The starting design is a nanobody (VHH) of 126 residues, modelled against a bacterial histidinol-phosphatase on a surface made mostly of loops.

Target sequence: MPLLRELLAVASEAAYLGGRRTLAHFNAGVAVETKADNTPVTLADREAEQVIRERIARSFPSHAIIGEEQGETSGDSAYRWIIDPIDGTKTFIHGVPFYGVLIGVEVAGQPAVGAVYLPAFDEMVAAATDLGCTWNGRPAQVSTVATLAEATLLTTSVTSCMRRSDAYERLVEQTKLQRTWGDCYGYVLVATGRAEIMLDPAMNPWDCAPLLPILREAGGHFTTWQGAPTIWGPDAVGTNAALHAEVLAILQAEQRRD

Starting nanobody: QVQLVETGGGLVQPGGSLRLSCTASGFTLSNGEIRWVRQAPGKGLEWLSGIYGGNGSINYADSVKGRFTISRDNAKNTLYLQMNSLQPDDTAVYFCAAMVVIDEDGTGTWVIKDYWGQGTQVTVSS

Predicted structure:
């Protein structure tokens, strides 16, 4: 059976190869299609997903794969790859450089490996269970900020947060800085100690899959707004170690608007 | 407590249509993945379509894309599969399955459960 180190190496290489394919289209006038759920997709998304799937299959032809664009392969494998070929397709189509390629691997149902490649920055953040988290090969850790009053709060869409509940507003009132350095990049900023809190009120498993092991191995937390440490939840929040419980208390007290 | 019950299977002629229903109890459809999977005689399981998370992201297997439509009604906690242009190789047992995240006893010990229905037979033949 493959070792976690081999899974990490293949996840990292696949994320890199997929990400390099997206650069052929980035700021190059790629056509944008609208999916049935009103989200965008481009040729870059589909080509990157194909490159990633081919690389995984070369080493692990029996592993299961779930991808945003091409669905899932059937199987009963203990190894399941969850991929998002372009996290932040809206960011990508506007030429904003902080989109990423997201690859997670579950081993026996547990999130074990994560890789995020940011092609426009040429940055890789990767982690595997008990192997730690790296940022371009150097150790990565969450920040030690211990009070909300000193924290940087991130999200992808303020409008989406406001439609959900009053929770984001309550965090804004208690935190030092608020920005929309969003999509996967916000979670990368938390994992590398450059921000404290990133949250989204709506997530898919391929948006979450690498982020859980990355945040965990960086010494932080990645959970649903109800506190479940899973990639399969409807929402997500990533934090450093010190702030997680206090952030969850605010999220769980939310007054829903939707 | 979680239960999935499929209905709507049966015998249909080639080119015909069927609508499968799957009613869930014990969880909400806004959590995890809910999906349709089939098993043809002598074959392994084939994932057909799924709905993910609270946003309702949807994907289809290539073998059914354009012919099958997954949907759900959150008020009824029910998943549907509309199957059009059915052919003999669509003959299978069709399962509804849900992946659910549960705090098993309220202590913050989160587990993932994968629940399956009993399946419903679809037969496409003259």
């Amino acid at each position: 059976m493959p070792l976690l180190r081999e899974l990490l190496a293949v996840a990292s290489e696949a994320a890199y190869l997929g990400g390099r394919r997206t650069l052929a289209h980035f700021n190059a006038g790629v056509a944008v299609e609208t999916k049935a759920d009103n989200t965008p997709v481009t040729l870059a998304d589909r080509e990157a997903e194909q490159v990633i799937r081919e690389r995984i299959a070369r080493s692990f032809p029996s592993h299961a794969i779930i991808g945003e664009e091409q669905g899932e392969t059937s199987g009963d494998s203990a190894y399941r790859w969850i991929i998002d070929p372009i996290d932040g397709t809206k960011t990508f189509i506007h030429g904003v450089p902080f989109y990423g390629v997201l690859i997670g691997v579950e081993v026996a149902g547990q999130p074990a490996v994560g890789a995020v490649y940011l092609p426009a920055f040429d940055e890789m953040v990767a982690a595997a269970t008990d192997l730690g988290c790296t940022w371009n090969g150097r150790p990565a850790q969450v920040s030690t900020v211990a009070t909300l009053a000193e924290a940087t709060l991130l999200t992808t869409s303020v409008t989406s947060c406001m439609r959900r509940s009053d929770a984001y507003e309550r965090l804004v009132e208690q935190t030092k800085l608020q920005r929309t350095w969003g999509d996967c990049y916000g979670y990368v900023l938390v994992a590398t100690g450059r921000a404290e809190i990133m949250l989204d009120p709506a997530m898919n498993p391929w948006d979450c899959a690498p982020l859980l092991p990355i945040l965990r191995e960086a010494g932080g937390h990645f959970t649903t707004w109800q506190g479940a440490p899973t990639i399969w939840g409807p929402d997500a929040v990533g934090t450093n170690a010190a702030l997680h419980a206090e952030v969850l208390a605010i999220l769980q007290a939310e007054q829903r608007r939707d | 407590q979680v239960q999935l019950v499929e209905t709507g299977g049966g015998l249909v002629q080639p080119g015909g249509s069927l609508r499968l229903s799957c009613t869930a109890s014990g969880f909400t459809l806004s959590n995890g993945e809910i999906r349709w999977v089939r098993q043809a005689p002598g074959k392994g399981l084939e994932w057909l379509s799924g709905i993910y998370g609270g946003n309702g992201s949807i994907n289809y297997a290539d073998s059914v894309k354009g012919r099958f439509t997954i949907s759900r009604d959150n008020a009824k906690n029910t998943l549907y599969l509309q199957m059009n242009s059915l052919q003999p190789d669509d003959t299978a047992v069709y399962f509804c399955a849900a992946m659910v995240v549960i705090d098993e006893d309220g202590t913050g010990t989160w587990v993932i459960k994968d629940y399956w229905g009993q399946g419903t037979q679809v037969t496409v033949s003259s």

Residues are numbered sequentially along each chain, not by an antibody scheme. All structures and outcomes here come from computation, and none has been measured in an experiment.

The binder's G32 and E33 in CDR1, Y52 in CDR2 and M99 in CDR3 gather around target W232. CDR2 also covers target N204, P205 and W206 and reaches the backbone of G67 and E68, while CDR3 lies along the target loop from Q226 to T230. Framework residues L45 and W47 meet the target stretch from G71 to S74.

## Mutant 1: G54A and V101L

Binder G54 in CDR2 grazes target P234, and V101 in CDR3 rests on target T230. Enlarging both is predicted to be strongly deleterious. The mutant has no reliable pose, so the starting design remains the incumbent. Either a less flexible CDR2 or a poorly fitting leucine could be responsible, and the pair does not separate them.

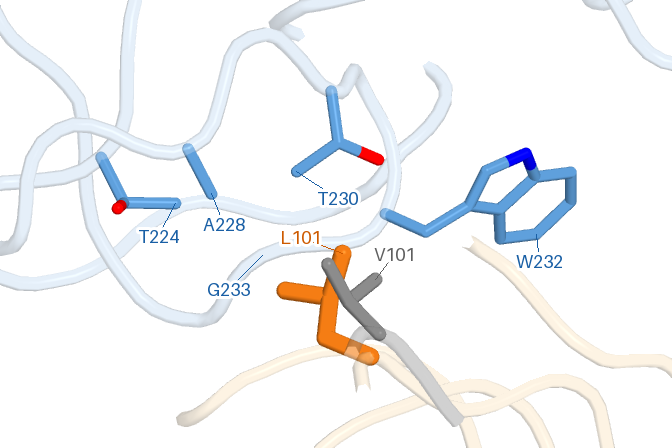
V101L near target A228, T230 and W232, with the old side chain in gray, the new one in orange and target residues in blue. Dashes in these pictures mark polar contacts in a single prediction; the text follows the consensus of the predictions, so the two can differ.

## Mutant 2: N31S

In CDR1, N31 makes only glancing contact with target W232, G233 and P234. The swap to serine is predicted to be beneficial, and this mutant becomes the incumbent. S31 keeps just a light touch on target P234. A smaller polar residue may sit more easily at this edge, but no new contact explains the gain.

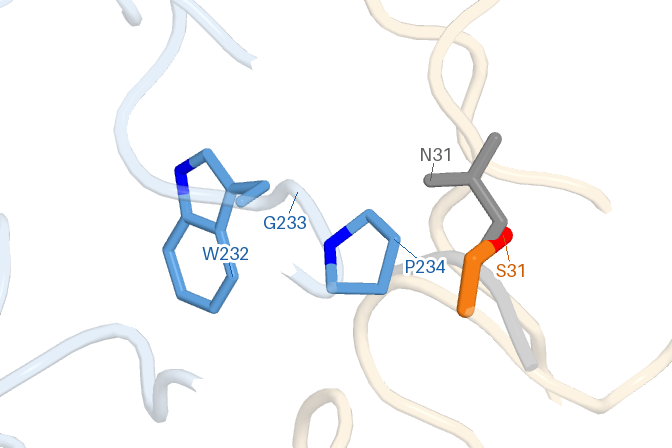
N31S beside target W232, G233 and P234.

## Mutant 3: G56L

G56 in CDR2 lies just within reach of target N204. Leucine here is predicted to be beneficial and is carried forward. L56 itself still only brushes that residue, but its binder neighbour N55 now settles against it. The benefit may therefore be indirect, with leucine favoring a loop shape that brings N55 to the target.

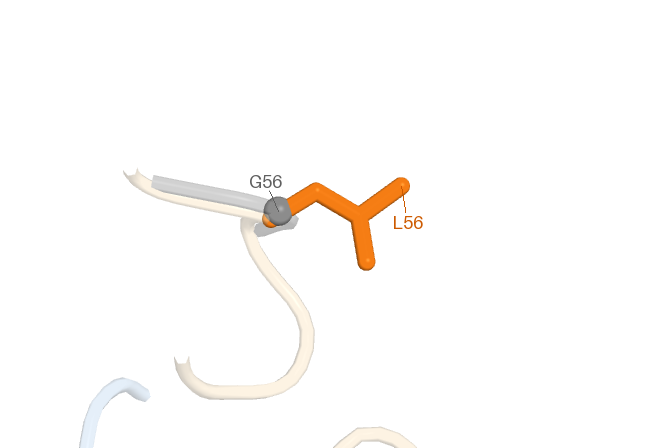
G56L, with no target residue near enough to be drawn.

## Mutant 4: M99R

The binder's M99 lies against target W232. Replacing it with arginine is predicted to be strongly deleterious, and the incumbent stands. No dependable pose emerges. Methionine offers a flexible, nonpolar surface that suits an indole ring, whereas arginine probably brings a charge into a place where shedding water is costly.

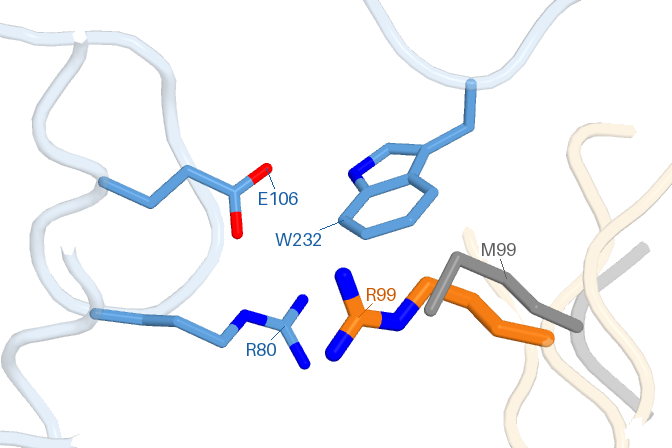
M99R laid onto the incumbent's pose, with target R80, E106 and W232.

## Mutant 5: I58H and N59S

In CDR2, I58 has no lasting contact with the target, while N59 hydrogen-bonds to the backbone of target G67 and E68 and leans on G71. Together the swaps are predicted to be strongly deleterious, and neither is kept.

H58 also finds no steady partner, and S59 only skims target E68 and G71. Binder N55 loses its packing against target N204, as does binder V101 against target W232. Serine may be too short to fill the site, although histidine could also disturb the loop.

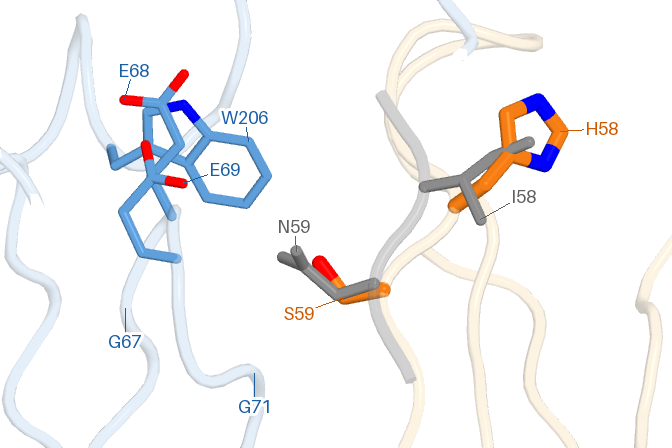
N59S and I58H near target G67, E68, G71 and W206.

## Mutant 6: Y52R and S57R

Binder Y52 hydrogen-bonds to target E72 and lies against P205 and W206. Binder S57 hydrogen-bonds to target D37 and N204 and also meets W206. The double swap is predicted to be strongly deleterious and is dropped. The mutant cannot be placed with confidence. Although acidic target residues are nearby, long cationic side chains probably cannot reproduce the close fit of a ring and a small hydroxyl. Neither swap can be blamed individually.

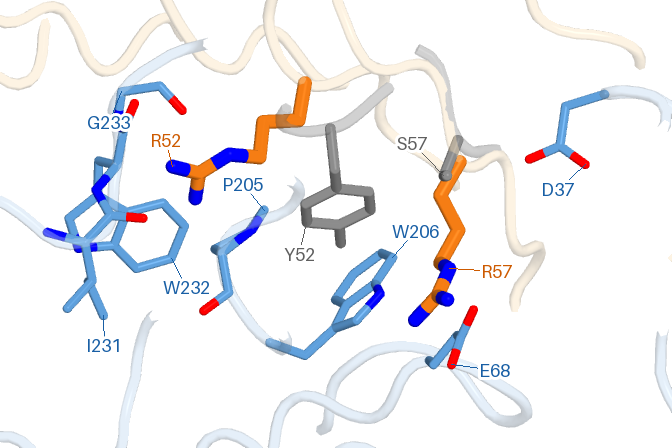
Y52R and S57R laid onto the incumbent's pose, with target D37, E68, P205, W206 and W232.

## Mutant 7: G53F

G53 in CDR2 sits in light contact with target M203, N204, P205 and G233. Introducing phenylalanine is predicted to be strongly deleterious, so glycine stays. The modelling yields no convincing complex. The likely reason is steric, since a position bordered by so much of the target may have no room for a ring.

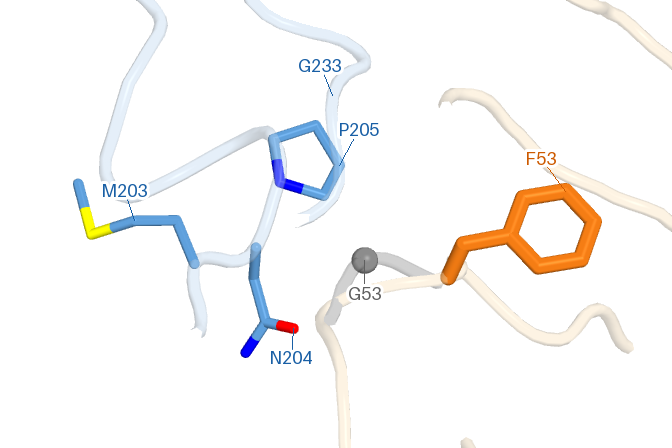
G53F laid onto the incumbent's pose, among target M203, N204, P205 and G233.

## Mutant 8: M99E

This swap puts glutamate in place of the binder methionine that rests on target W232. It is predicted to be strongly deleterious and is not kept. As with arginine, no trustworthy pose results. Because both signs of charge fare badly, the position probably needs nonpolar contact with the tryptophan.

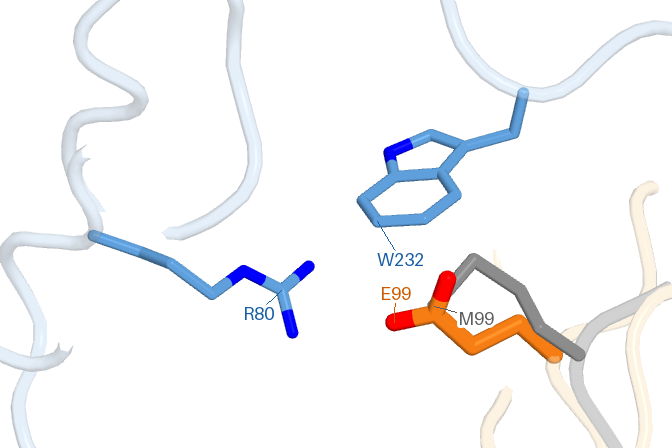
M99E laid onto the incumbent's pose, with target R80 and W232.

## Mutant 9: N59D

Binder N59, hydrogen-bonded to the backbone of target G67 and E68, changes to aspartate, which has nearly the same shape. The swap is predicted to be strongly deleterious, leaving the incumbent in place. The mutant's pose is uncertain. Aspartate lacks the amide's hydrogen-bond donor and brings a negative charge toward target E68, E69 and E72, so repulsion is a plausible cause.

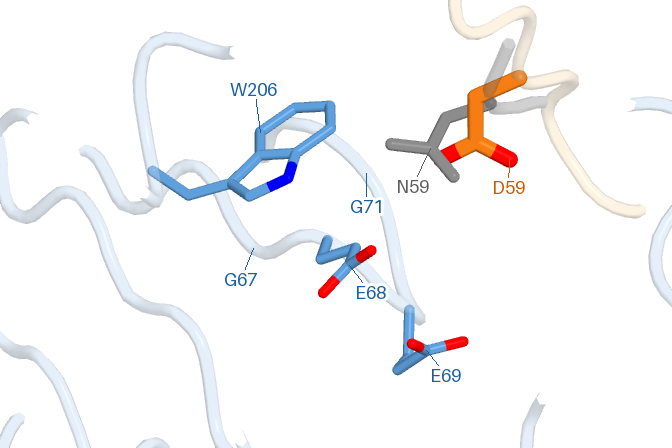
N59D beside target G67, E68, E69 and G71.

## Mutant 10: G32P

In the incumbent, G32 of CDR1 lightly touches target W232. Proline at this position is predicted to be strongly deleterious and is set aside. No well-defined binding mode remains. Proline restricts the backbone and removes its amide hydrogen, which may deny CDR1 the shape it needs beside the tryptophan.

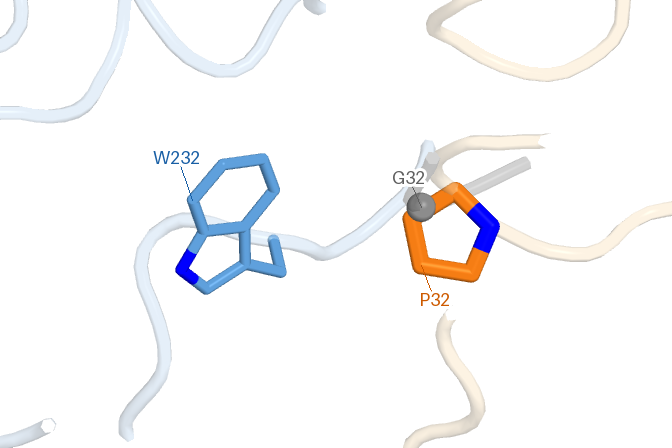
G32P next to target W232.

## Mutant 11: G53A and V101I

Binder G53 grazes target M203, N204, P205 and G233, while binder V101 lies against target T230 and W232. Adding a carbon to each is predicted to be neutral, and the incumbent is retained.

A53 packs against target P234, and I101 keeps valine's partners. Binder Y52 gains contact with target W232, and binder W110 gains a hydrogen bond to the backbone of target G227. In exchange, binder G54 loses its backbone hydrogen bond with target M203, and target N204 loses both its packing with binder N55 and its hydrogen bond with binder S57. The gains and losses appear to cancel.

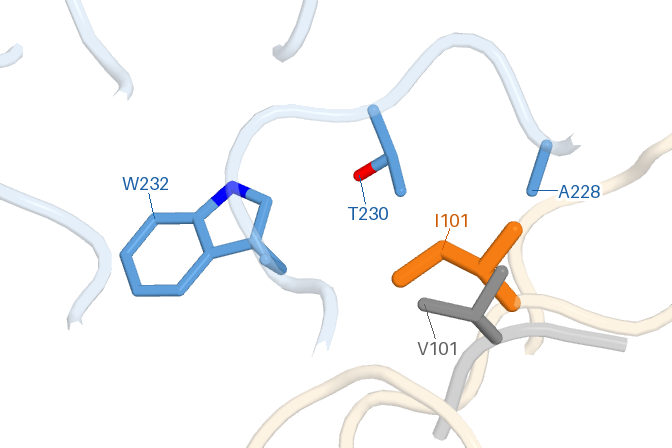
V101I with target A228, T230 and W232.

## Mutant 12: E33S

E33 in CDR1 rests on target W232 but sits close to the like charge of target E72. The swap to serine is predicted to be strongly deleterious and is discarded. The nanobody adopts a different pose, in which S33 touches and hydrogen-bonds to target E13. This suggests that glutamate's packing helps hold the original arrangement and outweighs any repulsion.

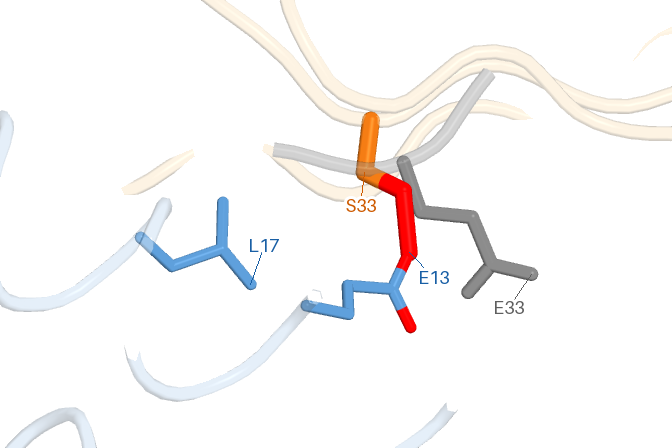
E33S near target E13 and L17, with the incumbent laid onto the mutant's pose.

## Mutant 13: N59V and I112L

Binder N59 hydrogen-bonds to the backbone of target G67 and E68 and meets G71, while I112 in CDR3 lies against target W232. This pair is predicted to be beneficial, and both swaps enter the incumbent.

V59 loosely contacts target G67 through G71 and W206, and L112 stays on target W232. Asparagine's hydrogen bonds thus seem dispensable, at least alongside L112. Valine avoids aspartate's charge and offers more nonpolar surface than serine, and leucine may fit the tryptophan better, but neither swap is tested alone.

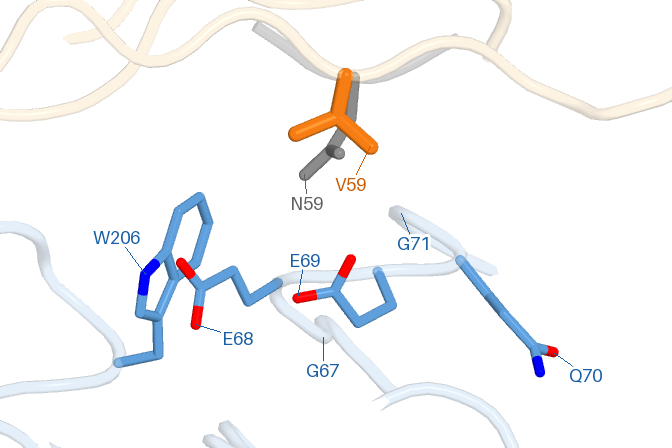
N59V beside target G67 through G71 and W206.

## Mutant 14: W110F

W110 in CDR3 spreads across target Q226, G227, A228 and P229. Reducing it to phenylalanine is predicted to be neutral, so the incumbent keeps tryptophan. F110 covers only target A228 and P229, and elsewhere binder R35 forms a salt bridge with target E72. The smaller ring may preserve the packing that matters most, or the salt bridge may offset what is lost.

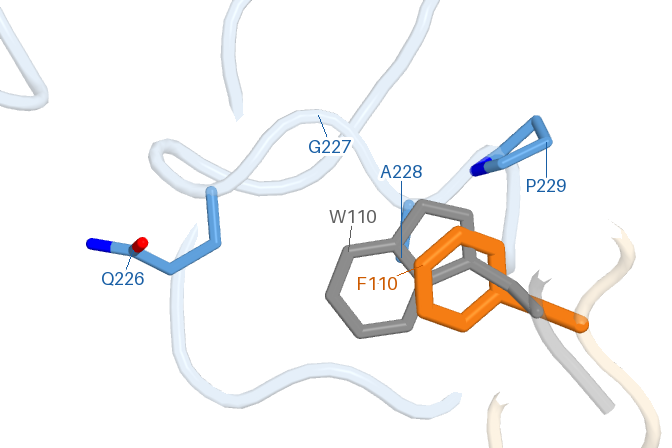
W110F against target Q226, G227, A228 and P229.

## Mutant 15: G54D

Binder G54 shares a backbone hydrogen bond with target M203. Aspartate here is predicted to be strongly deleterious and is not adopted. The pose shifts, D54 merely brushes target P234, and binder N55 comes away from target A202 and N204. The turn probably depends on glycine's small size or backbone freedom, which would also fit the result for the mutant containing G54A.

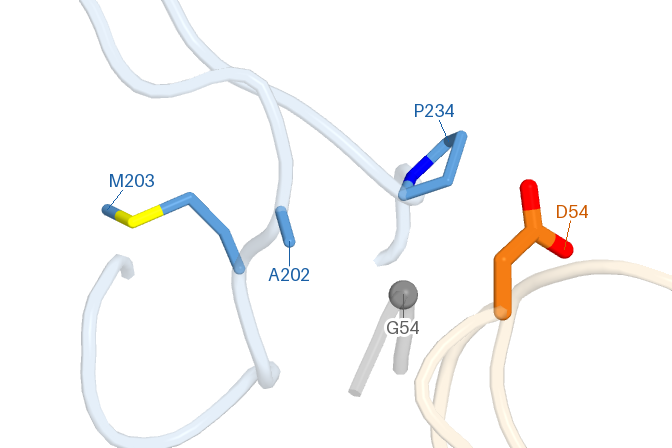
G54D near target A202, M203 and P234.

## Mutant 16: W110S

Serine replaces the binder tryptophan that covers target Q226 through P229. The swap is predicted to be strongly deleterious, and the incumbent is unchanged. No credible pose is found. Since phenylalanine is tolerated and serine is not, this target loop appears to need a broad surface to lie against.

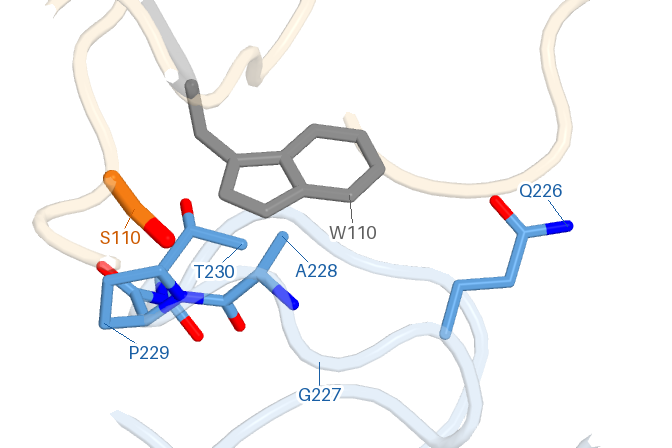
W110S laid onto the incumbent's pose, with target Q226 through T230.

## The final design and the target's preferences

The best design overall is mutant 13, which carries N31S, G56L, N59V and I112L. Together these swaps are predicted to be strongly beneficial relative to the start, and the interface is modelled with moderate confidence.

Final nanobody: QVQLVETGGGLVQPGGSLRLSCTASGFTLSSGEIRWVRQAPGKGLEWLSGIYGGNLSIVYADSVKGRFTISRDNAKNTLYLQMNSLQPDDTAVYFCAAMVVIDEDGTGTWVLKDYWGQGTQVTVSS

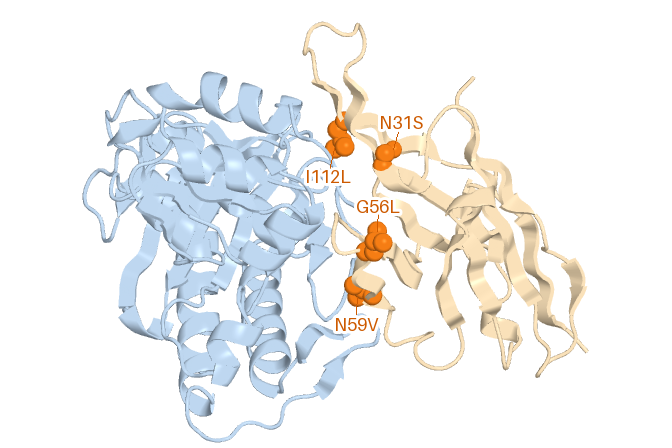
The whole final complex, with the target in pale blue, the binder in pale orange and side chains that differ from the start as orange spheres.

The predictions favor a binder that surrounds target W232 with E33 and the nonpolar side chains M99 and L112. Along the neighbouring target loop, they favor an aromatic ring at binder position 110 and a branched residue such as valine at 101, against target T230.

In CDR2, Y52 and S57 combine packing on target W206 with hydrogen bonds to target E72 and N204, respectively. Binder G54 and N55 hold the target stretch from A202 to N204, apparently helped by leucine at binder position 56, and framework L45 and W47 support the contact with target G71 to S74. Serine is preferred to asparagine at binder position 31, and valine suits 59 when paired with L112.

The binder changes that the predictions disfavor are a charge of either sign at 99, aspartate at 59 beside the acidic target loop, a bulky ring at 53, proline at 32, replacement of glycine at 54, and trimming E33 or W110 to serine.